Researcher: The target is the Obg domain of the GTPase Obg from Campylobacter jejuni subsp. jejuni serotype O:2.

Target sequence: MFIDSVKITLASGDGGKGAVSFRREKHVPLGGPDGGDGGNGGDIIFVCDNNTHTLVNFKGKRELRAQNGAGGMGRNKNGKKGENLELIVPEGTQVIDAQTNEILLDLTKEGQRELFLKGGKGGLGNTHFKHATNQRPDYAQPGIKGESRLVRLELKLI

Starting minibinder: ESRAVREDKEHARELRKGIRFSEDFLAEGRLLPGDAELTREYLELFQRTLAKVERRLARAAAEAAQ

Modeller: All structures and binding changes here are computed predictions, not experimental observations.

Researcher: The first trial is F46N. In the binder's second helix, F46 rests against the target's Q141, P142 and I144. What happens?

Modeller: Predicted binding is much weaker, with no reliable placement for the binder. A small polar amide probably cannot replace the ring's broad nonpolar surface.

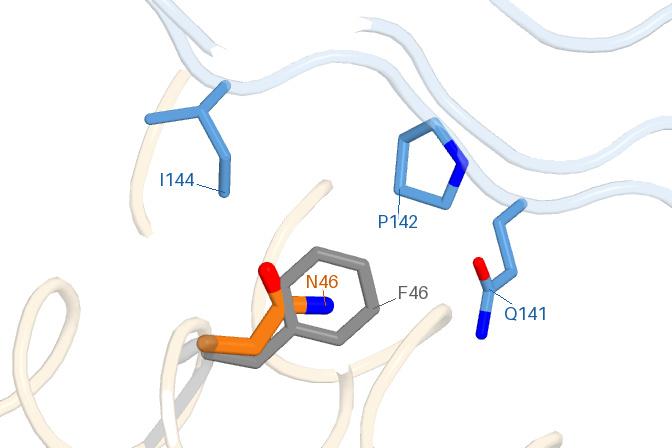
F46N is overlaid on the earlier pose near Q141, P142 and I144, with the old side chain gray, the new one orange and target residues blue. In every panel, a dashed line is a polar contact in that particular model; the text goes by what most predictions agree on, which may be fewer bonds.

Researcher: What about K17F, in the binder's first helix? The lysine only grazes target Y139.

Modeller: The modelled interaction gets weaker. The binder's position becomes uncertain, so no contact explains the loss.

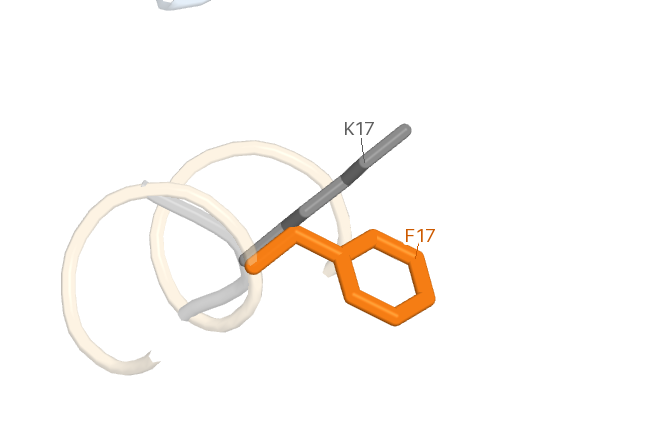
K17F is shown with no target residue close enough to draw.

Researcher: Next is E10D/E28W/G29Y/Y42V. Binder E10 has no lasting contact, E28 meets target H131, and G29 brushes it. Y42 lies against target K121, G123, L124 and Q141 and hydrogen-bonds to the G122 backbone.

Modeller: This is predicted to destabilize the complex greatly, leaving no dependable structure. Valine lacks tyrosine's reach and hydroxyl, making Y42V a suspect, but the mutations cannot be judged separately.

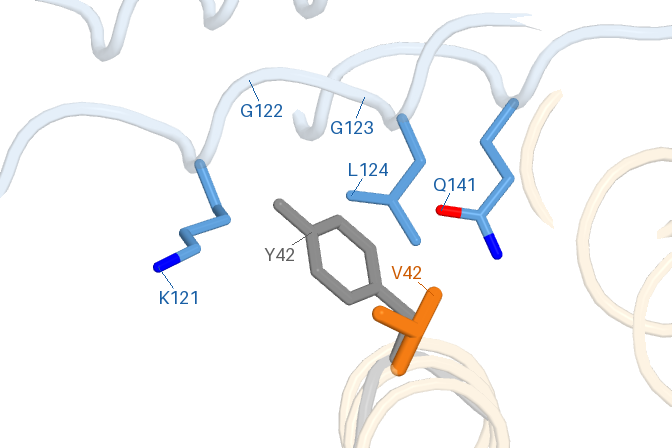
Y42V is overlaid on the earlier pose beside target K121, G122, G123, L124 and Q141.

Researcher: And E14L? That first-helix glutamate sits against target P142.

Modeller: It is expected to reduce affinity sharply, and the binding arrangement is unresolved. Leucine might seem a good partner for proline, but its branching may fit poorly, or the glutamate's charge may matter.

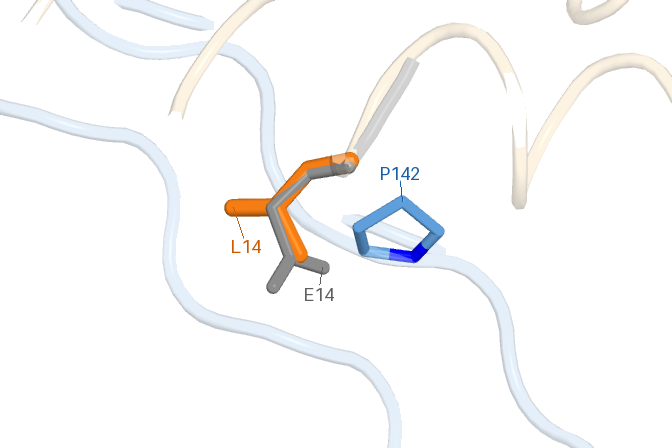
E14L is superimposed on the earlier pose near target P142.

Researcher: How does E7Q/F25D/L38S/Y42D fare? Binder E7 skims target K145, F25 meets F129 and H131, L38 touches L124, and Y42 covers the stretch around G122.

Modeller: Predicted binding is far weaker, with no convincing docked structure. Replacing large hydrophobic side chains with small polar or charged ones probably strips away packing, though no single mutation can be blamed.

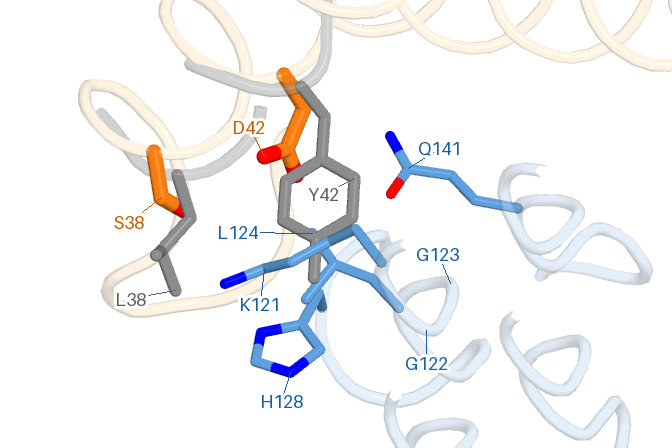
Y42D and L38S are overlaid on the earlier pose near target K121, G122, L124, H128 and Q141.

Researcher: Consider L45M, in the second helix. The leucine contacts target K121 and I144.

Modeller: The modelled interaction weakens, and the placement is doubtful. Methionine is also hydrophobic, but its flexible, unbranched chain may fill this space less well.

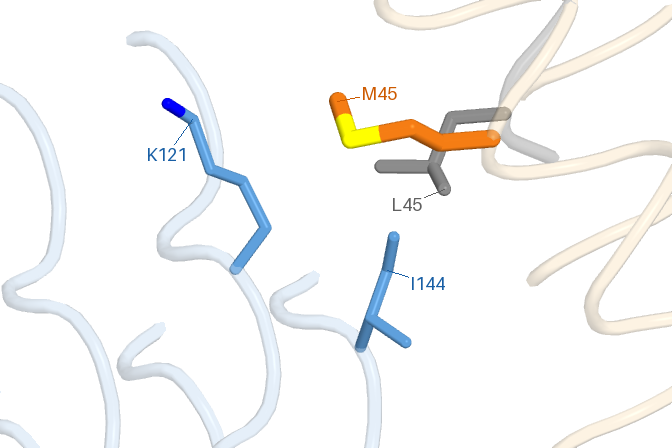
L45M is shown with target K121 and I144.

Researcher: What does G18R do? This first-helix glycine makes only glancing contact with target Y139.

Modeller: It is predicted to destabilize the complex severely. There is no trustworthy structure to inspect, but a long, charged side chain may crowd a spot where the helix passes close to the target.

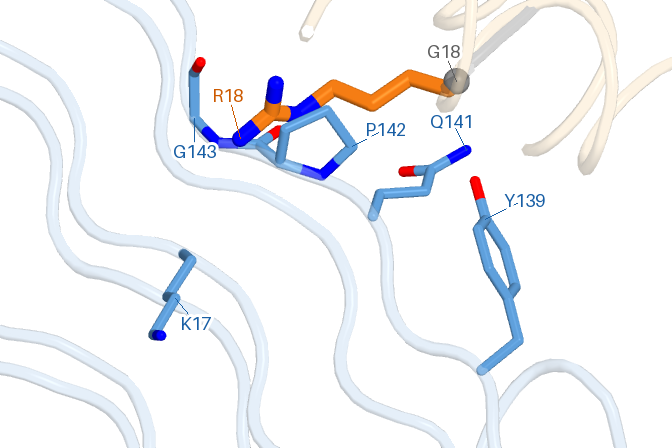
G18R is overlaid on the earlier pose near target Y139, Q141, P142 and G143.

Researcher: Now D35N, in the second helix. The aspartate lies against target H128 and hydrogen-bonds to it.

Modeller: Predicted binding is much stronger, making this the best design so far. N35 hydrogen-bonds to the backbone of H128, and binder K17 now settles against target Y139. Asparagine keeps aspartate's size but is neutral and can donate hydrogen bonds, which probably suits that backbone.

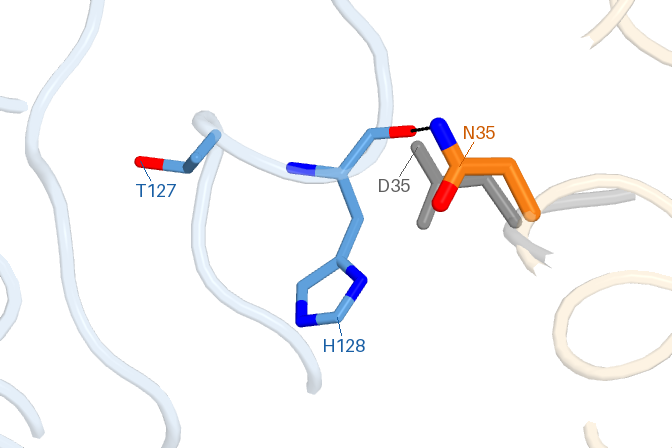
D35N is shown beside target T127 and H128.

Researcher: With N35 carried forward, what does L45M do? The leucine still touches target K121 and I144.

Modeller: It is expected to reduce affinity substantially. M45 keeps the contact with K121 but loses I144, suggesting that leucine's branched shape helps it span the pair.

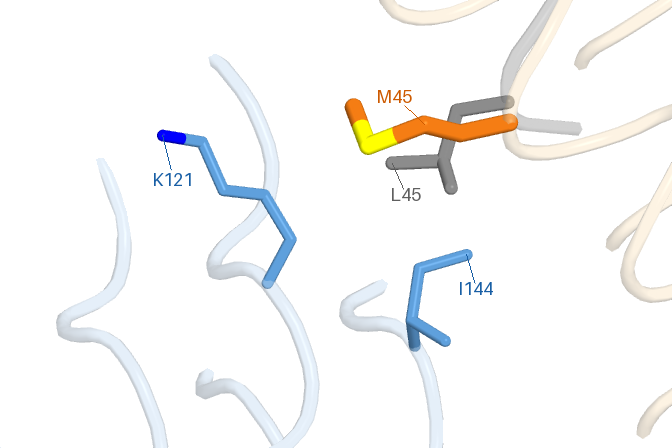
L45M is shown near target K121 and I144.

Researcher: What about F21Y? In the best design so far, this first-helix ring contacts target F129 and Y139.

Modeller: The modelled interaction gets stronger, so Y21 is kept alongside N35. It has the same aromatic partners, and the contacts do not explain the gain. The hydroxyl may simply suit a partly exposed edge.

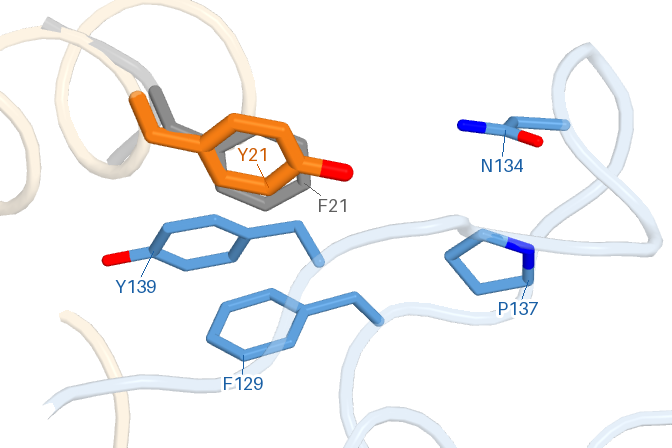
F21Y is shown among target F129, N134, P137 and Y139.

Researcher: And L45G, removing the binder side chain that meets target K121 and I144?

Modeller: Predicted binding is far weaker, and the binder finds no well-defined position. Glycine offers no side chain for packing and may also loosen the helix.

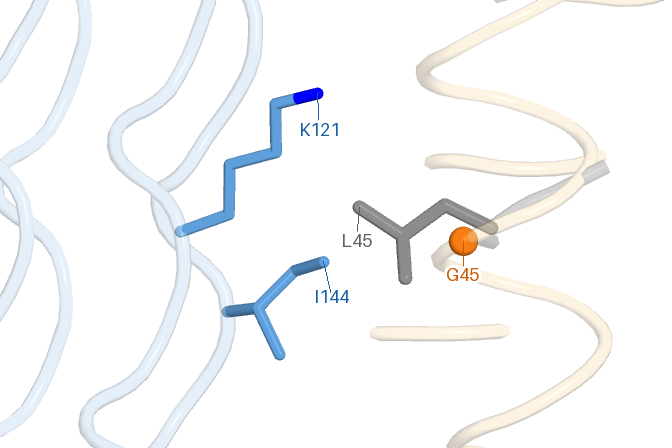
L45G is shown with target K121 and I144.

Researcher: Next comes G18V/L38Y/L45Y/F46D. Binder G18 grazes target Y139, L38 meets L124 and H128, L45 meets K121 and I144, and F46 lies along Q141, P142 and I144.

Modeller: The set is predicted to destabilize the complex greatly, with no credible arrangement. Added bulk could cause crowding, while aspartate puts charge on a largely nonpolar patch. Their effects cannot be separated.

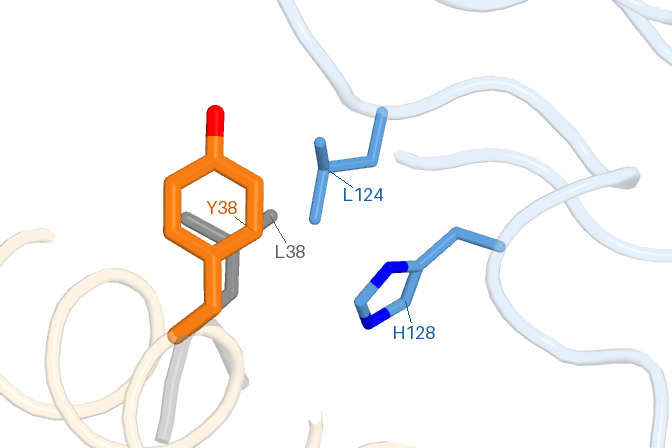
L38Y is overlaid on the earlier pose beside target L124 and H128.

Researcher: How about G18A/R30K/L31T/L32E? Binder G18 brushes target Y139. In the loop between the helices, L31 touches target H131, while R30 and L32 have no consistent partners.

Modeller: This is expected to enhance affinity and becomes the best design so far. A18 meets target P142, K30 lies against H131 and T133, and T31 and E32 make no lasting contact. Binder N35 adds hydrogen bonding to H128. Meanwhile, binder E28 loses its packing with H131 and hydrogen bond to T133, and F46 leaves P142. Alanine may fill a small gap and steady the helix, and the loop may sit better, but the credit belongs to the whole set.

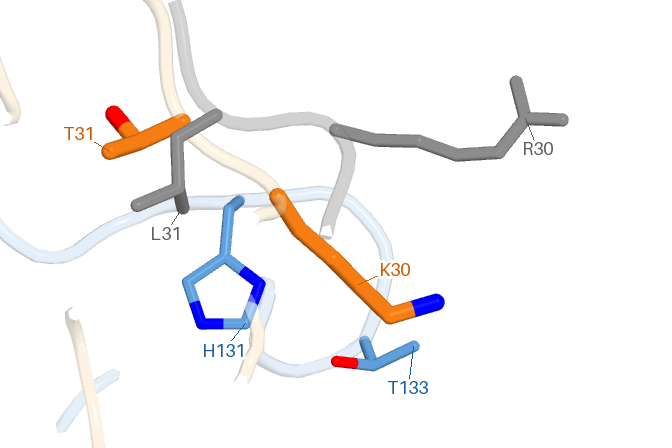
R30K and L31T are shown near target H131 and T133.

Researcher: On that design, what does N35S do? The asparagine rests against target H128, with hydrogen bonding that includes its backbone.

Modeller: The modelled interaction gets weaker. S35 hardly reaches H128, probably because serine is too short. Binder E28 regains its hydrogen bond to target T133, but K30 loses H131.

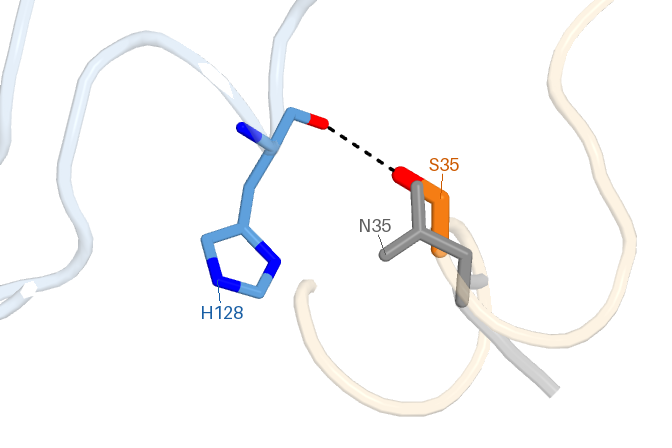
N35S is shown beside target H128.

Researcher: And F46L? The binder's ring now contacts target Q141 and I144.

Modeller: Predicted binding is much weaker. L46 only skims those residues. Binder S22 gains a hydrogen bond to Q141, and Y42 gains contact with G123 and the P142 backbone, but H11 loses I144 and its bond to the K145 backbone, and N35 loses packing against H128. Being hydrophobic seems insufficient without the ring's size and shape.

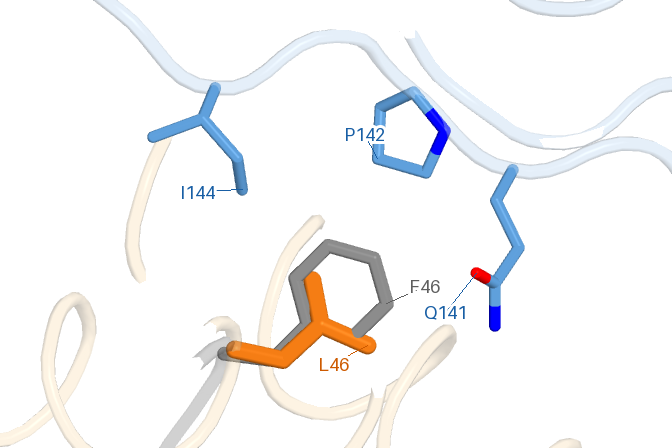
F46L is shown with target Q141, P142 and I144.

Researcher: What about F46N in this background, replacing the same ring against target Q141 and I144?

Modeller: It is expected to reduce affinity steeply. N46 makes only faint contact with either. Binder S22 picks up a hydrogen bond to Q141, while Y42 loses its packing there. Again, a smaller side chain seems to leave the patch uncovered.

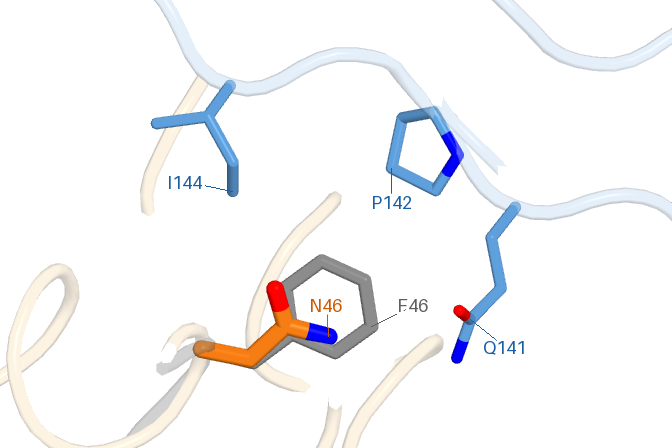
F46N is shown near target Q141, P142 and I144.

Researcher: Then A18L, where the binder's methyl group touches target P142?

Modeller: The modelled interaction gets far weaker, and the placement is unreliable. Together with the arginine result, this suggests there is room only for a very small residue.

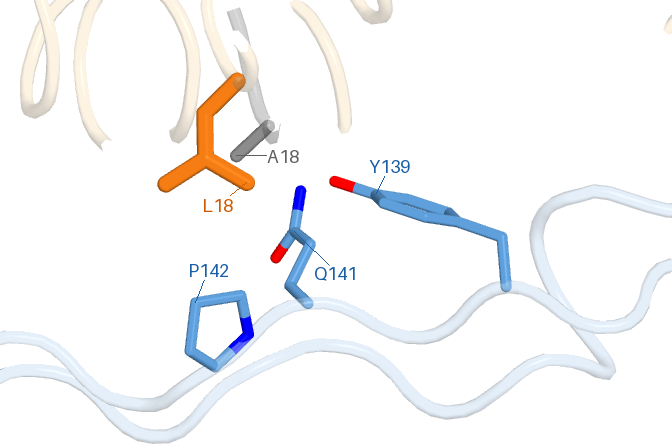
A18L is shown beside target Y139, Q141 and P142.

Researcher: What happens with N35D, which swaps the amide hydrogen-bonded to target H128 for the original aspartate?

Modeller: It is predicted to destabilize the complex heavily, leaving the binding mode uncertain. This mirrors D35N and supports the idea that the site prefers a neutral hydrogen-bond donor to a negative charge.

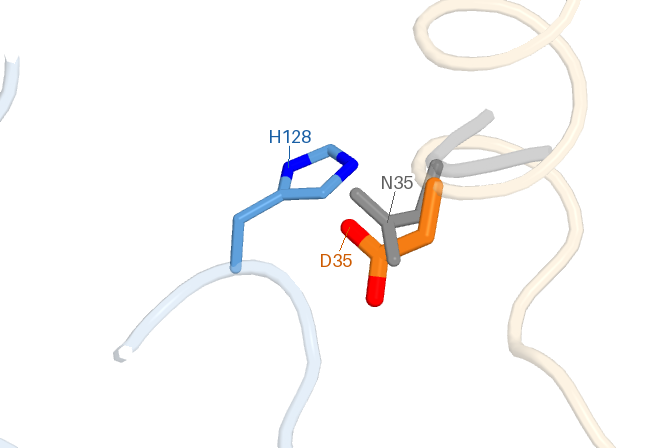
N35D is overlaid on the earlier pose beside target H128.

Researcher: Which design is best overall?

Modeller: The one carrying G18A/F21Y/R30K/L31T/L32E/D35N. Its predicted binding is much stronger than the starting design's, and its interface is modelled with confidence.

Final sequence: ESRAVREDKEHARELRKAIRYSEDFLAEGKTEPGNAELTREYLELFQRTLAKVERRLARAAAEAAQ

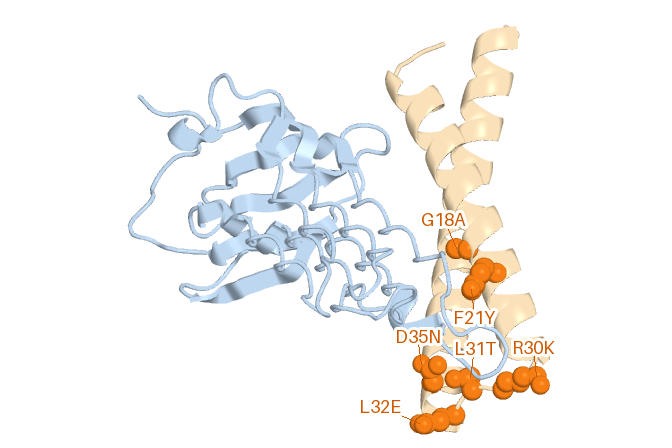
The final complex is shown with the target pale blue, the binder pale orange and side chains that differ from the start as orange spheres.

Researcher: So what does this target want from a binder?

Modeller: The predictions favor closely fitted hydrophobic and aromatic side chains along a target surface made mostly of loops. On the binder's second helix, that means phenylalanine at 46 against target Q141 and I144, and leucine at 45 spanning K121 and I144. At binder position 35, they favor asparagine, neutral and long enough to hydrogen-bond with the backbone of target H128.

On the first helix, they favor tyrosine at 21 against target F129 and Y139, a tiny residue at 18 beside P142, and keeping E14 and K17. Binder F25, L38 and Y42 also carry the modelled interface, with Y42 bonding to the target's G122 backbone, though they were changed only in groups. The same caution applies to binder K30 against target H131 and T133. Binder H11, E28 and T39 add hydrogen bonds to target K145, H131 and H128, respectively.

The predictions argue against bulk at binder position 18, aspartate or serine at 35, and smaller residues at 46. Even mild-looking swaps such as L45M and F46L reduce predicted affinity, so shape appears to matter as well as hydrophobicity.